Designing a minibinder for RimP

The target is ribosome maturation factor RimP from a Chlorobiota bacterium.

Target sequence: MPLELPGEIRSLLENACSKQHATLIDAILRGTKERMILELFVDTPEGISLEQCENINRDLLKQSETNAFLDAIRSIEVSSPGVDRPLTHWWQYPRNIGRVLEFTFLNEEIHKHGSYTLLEADEHGIVCRDSKQSKKSGNENTTFSFPYSEIQKAIVKISFN

Starting binder: MEKIQRAFVIEPDEGNPEEALMKLAKRIKEQYGNEDLPEEEFKYKIKRFFGTELSEEDEKKFEEALEKVLKELQ

Predicted starting complex, target first:
């Protein structure tokens, strides 16, 4: 059975992150019952710092002294989100301007799924271009505007050159 | 019971993939200090950096770079 994170524990984690002016992007409980690992992925509009991650970790360790669920956890890891985590907040997008993202959209008939280069981002939406466009004259300057409400999933796509 | 705390910040690096993987691998190893780092856990953490949707060409480059990095860190 997958390990499940109780809702009251998730709220406790969110509060620990907010003390550092940070947002809990995701939390995962994995491992075995004897060696459970709690992973927190945390971010801010400016980017999470190592000090903020360490402070969150220290806060959770202190809380484990009075919380049985946390006390049962062998390892608590706090880090920036990996590229395998979808962007779920608009303020995560501006730092990724210039990168290629993989998108799925709620209505495929309106917006085609695929890879796009992120050109602009604000709190209402983004402007992109199709990353597969050739450099032929014609479509190389075609841009698309996507409101966040139309995006189902967006993941930063790393490429090797 | 002794508890383990780890903290790190990872920024993707799209320049030289072997250099990016080596830098990431060293940062992960630093969080383990003298502890054994099982290969499966190491690969899990590295995969967070590069995602799961690689082209066949990039997947081959990733595996070649990963093997080199694992060998150098033994």

All structures and binding effects here are computed predictions, not measurements.

1. Q: Do the binder changes M1E, R6Q and E41L enhance predicted binding over the template (the best design so far, initially the starting binder)?

A: No, it is diminished. On the binder's strand, Q6 keeps the backbone hydrogen bonds but loses arginine's salt bridge to target E77 and hydrogen bond to S75. In the second helix, L41 cannot form glutamate's salt bridge to target R30. Position 1 loses only a glancing contact. No single change can be blamed.

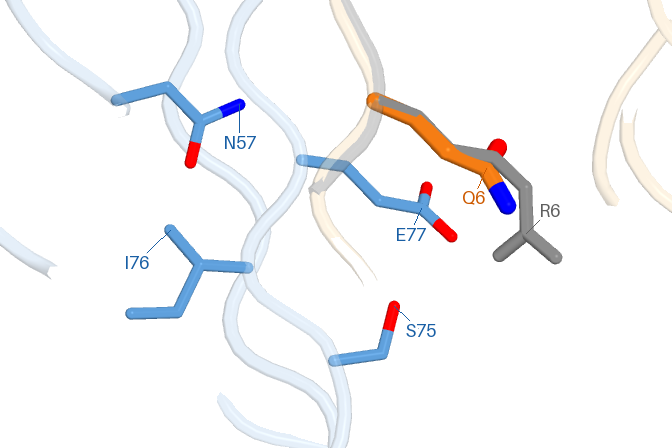
R6Q near target N57, S75, I76 and E77, with the old side chain gray, the new one orange and target residues blue. Throughout, dashed lines are the polar contacts of just the one model drawn; the text counts only contacts that most of the models share.

2. Q: Does R6N alone reduce the binder's predicted hold?

A: Yes, the hold is reduced. Asparagine preserves backbone pairing with target I76 and V78, but this short, neutral side chain loses arginine's bonds to S75 and E77. Length and positive charge probably both help here.

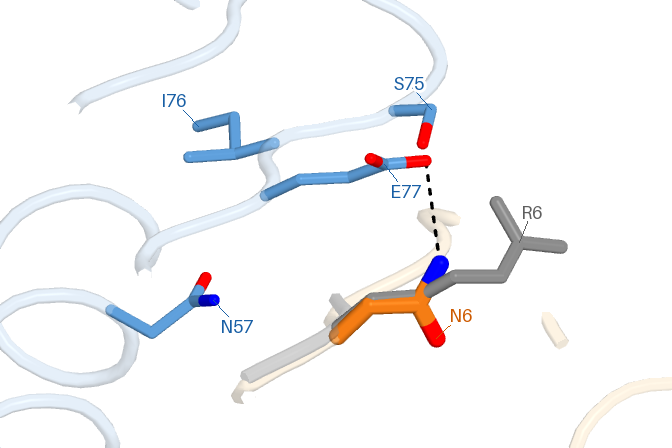
R6N beside target N57, S75, I76 and E77.

3. Q: Does R6I leave predicted binding better or worse than the template's?

A: Worse. Isoleucine generally suits strands and still rests against target E77, but the same side-chain bonds disappear. A hydrophobic group seems a poor partner for this acidic spot.

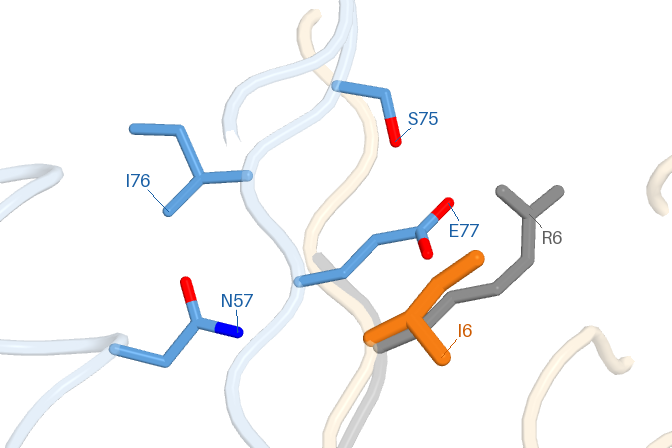
R6I beside target N57, S75, I76 and E77.

4. Q: Would K3E with R6F tighten or loosen the modelled grip?

A: Loosen it. Near the binder's N-terminus, E3 loses lysine's salt bridge to target D71 and hydrogen bonds to the backbone of D71 and I73. F6 loses the side-chain bonds, plus backbone bonds to target N57 and I76. Both changes remove positive charge beside an acid, so either could contribute.

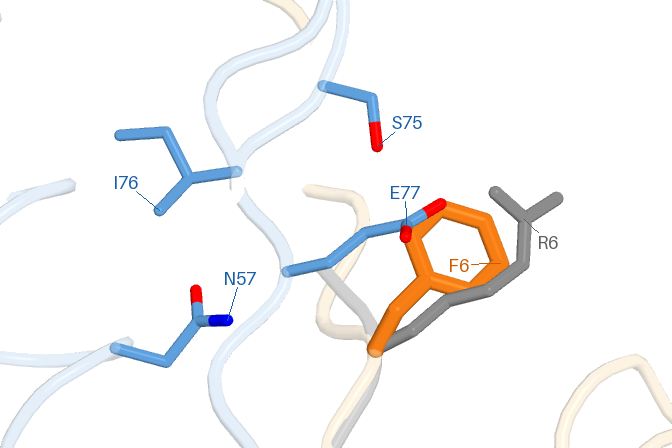
R6F beside target N57, S75, I76 and E77.

5. Q: Would one expect R6Q, E41F and F62Y together to bind less well than the template?

A: Yes, far weaker binding is predicted, and no reliable placement emerges. The template's R6 and E41 form salt bridges, while F62, in the third helix, lies against target F160. Which replacement matters most is unclear.

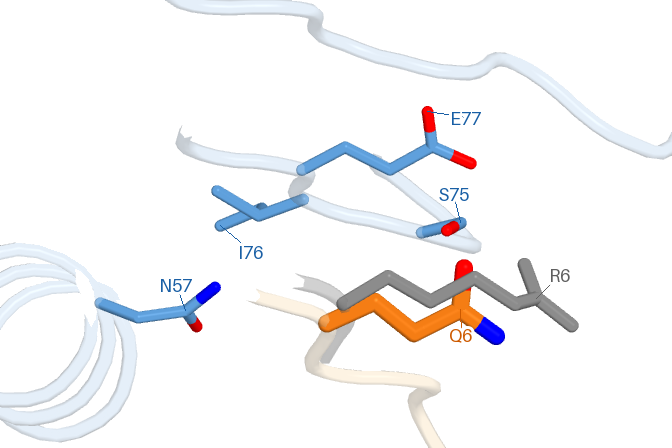
R6Q with target N57, S75, I76 and E77.

6. Q: With E41G, is predicted binding increased, decreased or unchanged?

A: Decreased. The salt bridge to target R30 goes, as do binder R6's bonds to S75 and E77 and binder Y44's hydrogen bond to E39. Glutamate may help organize this polar patch, and glycine may also loosen the helix.

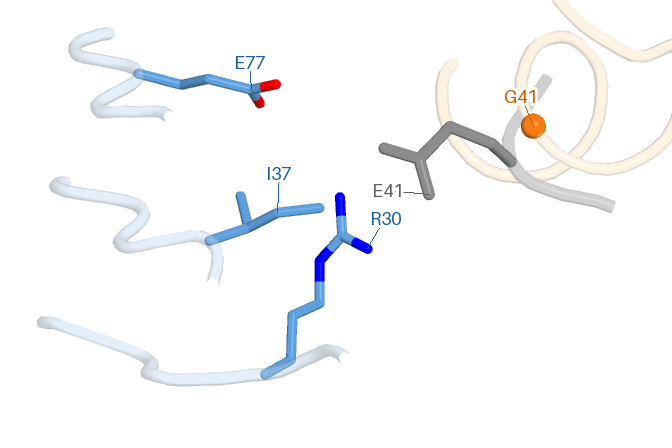
E41G near target R30, I37 and E77.

7. Q: Is predicted binding enhanced by I10F with F49H?

A: Yes, enhanced. In the loop after the strand, F10 keeps its backbone bond to target S80 and adds contact with hydrophobic V83. In the second helix, H49 forms a backbone hydrogen bond with V83, which phenylalanine only grazed. Either could explain the gain, and both enter the template.

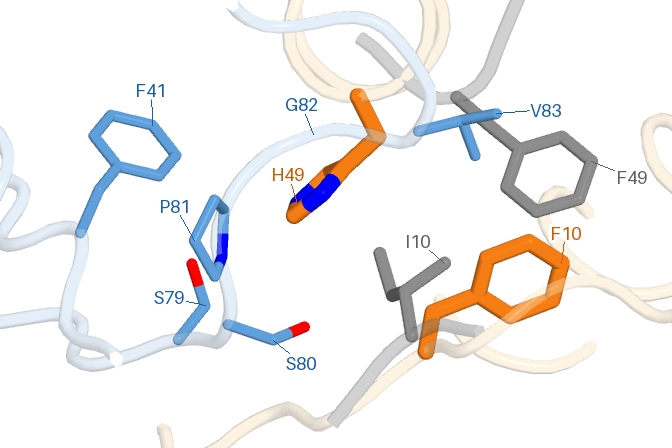
F49H and I10F near target F41, S79, S80, P81, G82 and V83.

8. Q: Do Q5M, V9P and E14P together reduce the predicted hold?

A: No, it becomes firmer. On the strand, M5 gives up hydrogen bonds to target N57 but adds I76 to its contacts with N57 and L61. In the following loop, P9 adds target C53 to I48, S49 and L50. Where E14 only brushed target R99, P14 nestles against V83, R99, V156 and I158 and bonds to S159 through the backbone. Nonpolar packing and a stiffer loop may both help. All three are carried forward.

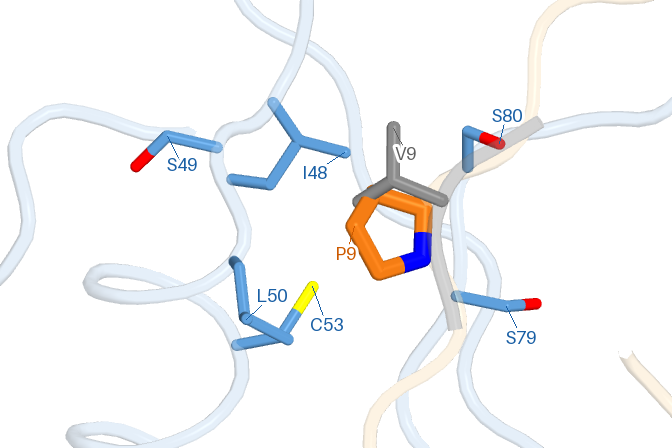
V9P among target I48, S49, L50, C53, S79 and S80.

9. Q: Does D36E make predicted binding better or worse?

A: Neither; it looks about equal. This binder loop position keeps its charge and makes no lasting target contact with either side chain. The template retains D36.

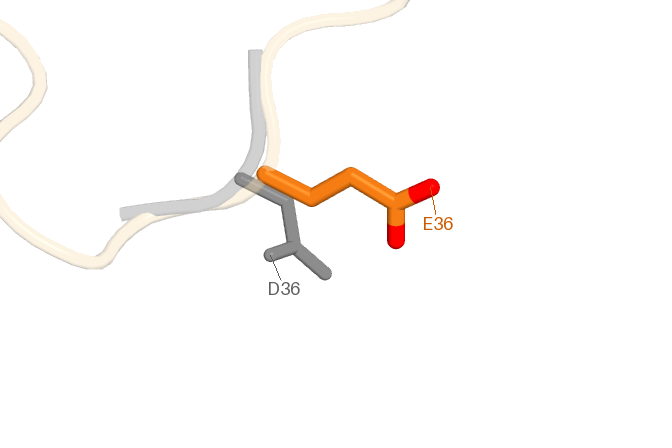
D36E, with no target residue close enough to draw.

10. Q: Would R48E tighten or loosen the modelled grip?

A: Tighten it. In the second helix, R48 sits near the similarly charged target R85. Glutamate removes that pairing, keeps contact with target F41 and gains a backbone hydrogen bond to R85. It now lies near acidic target E39, which loses contact with binder Y44 but gains a salt bridge to binder K45. The charge balance appears better overall, and E48 joins the template.

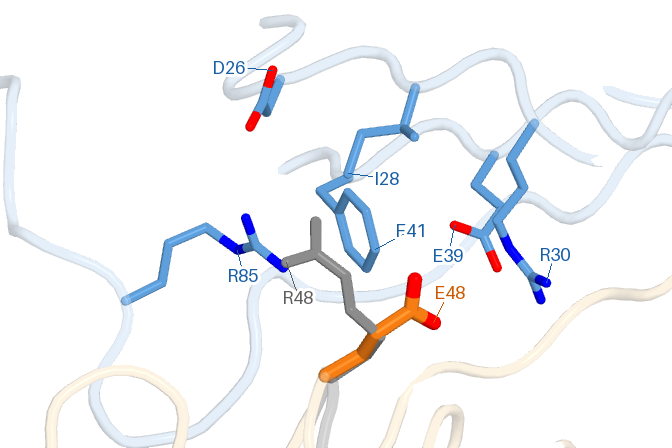
R48E near target D26, I28, R30, E39, F41 and R85.

11. Q: Would one anticipate weaker binding from K23E, E48R and L54R together?

A: Yes, weaker binding is predicted. Position 23, in the first helix, has no steady target contact before or after. R48 bridges to target E39 but again sits near R85. In the loop before the third helix, R54 trades leucine's contact with target F160 for a salt bridge to D84. The new bridges apparently do not repay the losses.

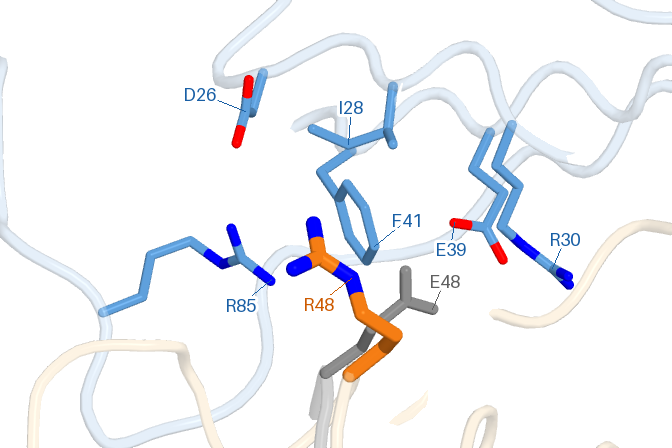
E48R near target D26, I28, R30, E39, F41 and R85.

12. Q: With L54R alone, is predicted binding increased, decreased or unchanged?

A: Greatly decreased. Leucine's contact with target F160 vanishes, and arginine finds no steady partner. Binder P14 also leaves target V83, V156 and I158. A hydrophobic residue at 54 probably helps seat the target's C-terminal stretch.

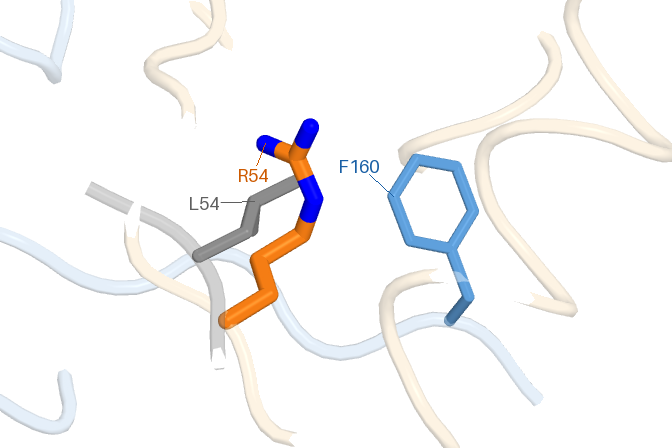
L54R and target F160, with the old binder laid onto the new pose.

13. Q: Is predicted binding enhanced by E48R with L54R?

A: No, it is sharply diminished. R48 gains a salt bridge to target E39 while binder K45 loses its own, and R54 again abandons F160. Round 11 differs only by K23E and suffers less, which suggests an indirect effect, since position 23 has no steady target contact.

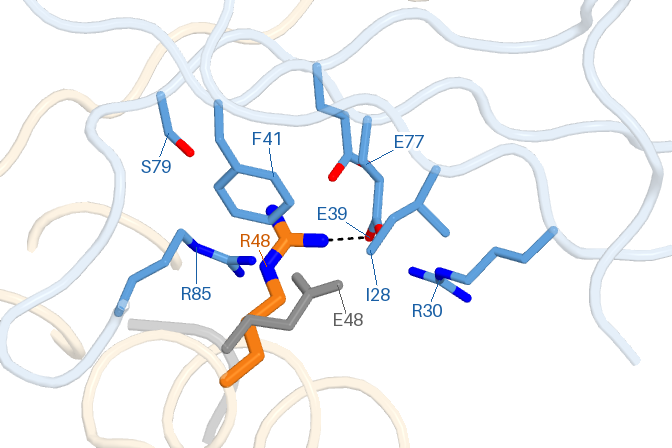
E48R near target I28, R30, E39, F41, E77, S79 and R85.

14. Q: Does E53I reduce the predicted hold?

A: Yes, it is reduced. In the binder's loop, E53 forms a salt bridge with target K153, bonds to D84 through its backbone and lies against P86 and I155. Isoleucine loses all this and only skims I158 and F160. The acid seems to help position the loop.

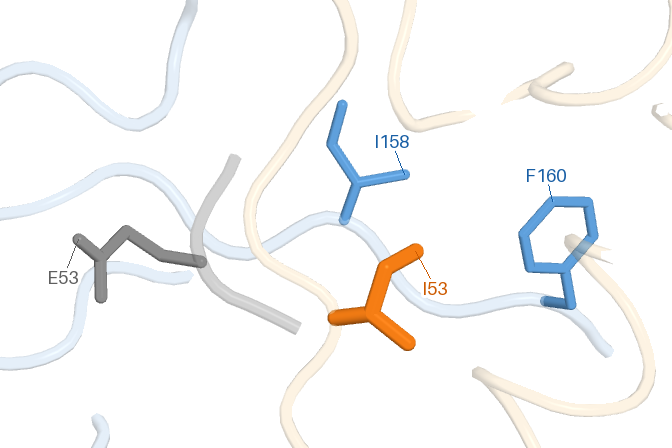
E53I near target I158 and F160, with the old binder laid onto the new pose.

15. Q: Does E30K leave predicted binding better or worse?

A: Far worse, with no dependable bound arrangement. E30, in the binder's first helix, has no steady target contact, so contacts do not explain this. Reversing its charge might disturb the binder's own fold.

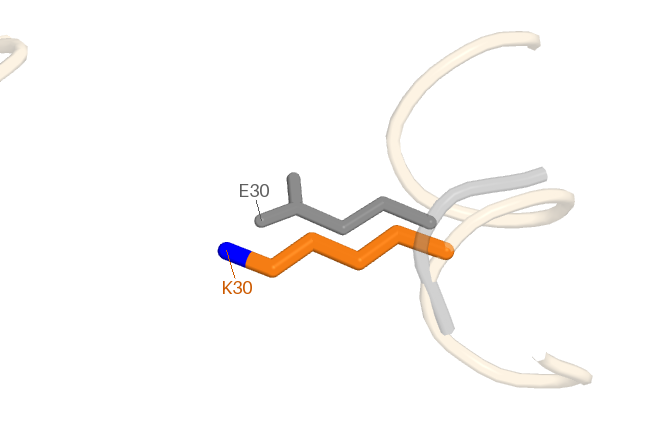
E30K, laid onto the earlier design's pose, with no target residue close enough to draw.

16. Q: Would R6E with L54Q tighten or loosen the modelled grip?

A: Loosen it greatly, leaving the binder's placement uncertain. Position 6 becomes acidic where arginine lay against target E77, and position 54 becomes polar where leucine met F160. Either could be responsible.

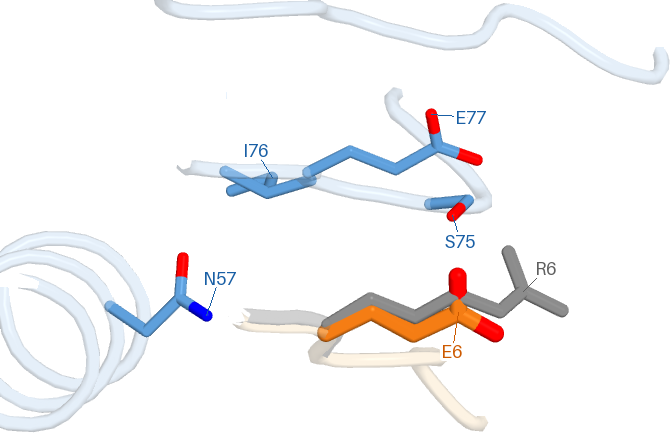
R6E with target N57, S75, I76 and E77.

The best design is the template from round 10, carrying Q5M, V9P, I10F, E14P, R48E and F49H. It is predicted to bind far better than the starting binder, with a confidently modelled interface.

Final binder: MEKIMRAFPFEPDPGNPEEALMKLAKRIKEQYGNEDLPEEEFKYKIKEHFGTELSEEDEKKFEEALEKVLKELQ

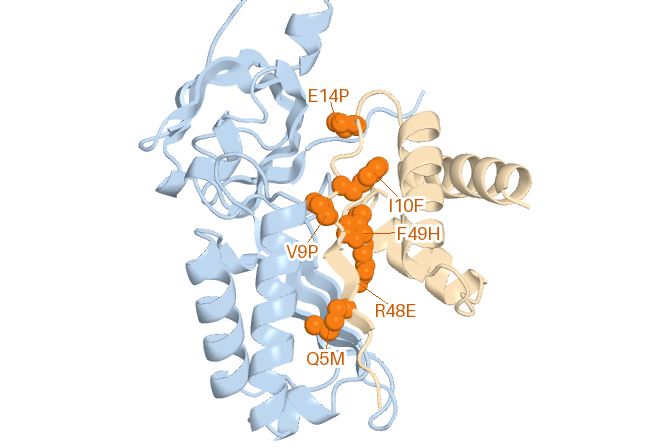
The final complex, with the target pale blue, the binder pale orange and side chains that differ from the start as orange spheres.

What do the predictions favor against RimP? They favor a binder strand, I4 to F8, paired through its backbone with target R74, I76 and V78. Arginine is preferred at 6, beside target E77, although its salt bridge is absent from the final model. Nonpolar M5, P9 and P14 cover target patches around L61, L50 and V156. They succeed as a group, as do F10 and H49, so their individual worth is unknown.

The predictions also favor matched charges: binder E41 with target R30, K45 with E39 and E77, E53 with K153, and glutamate over arginine at 48, near R85. Target F160 appears to want hydrophobic company, supplied by binder P17, L54 and F62.

They argue against replacing binder R6, E41 or E53 with the residues tried, against arginine at 54, and against lysine at 30, even though that position makes no steady contact with the target.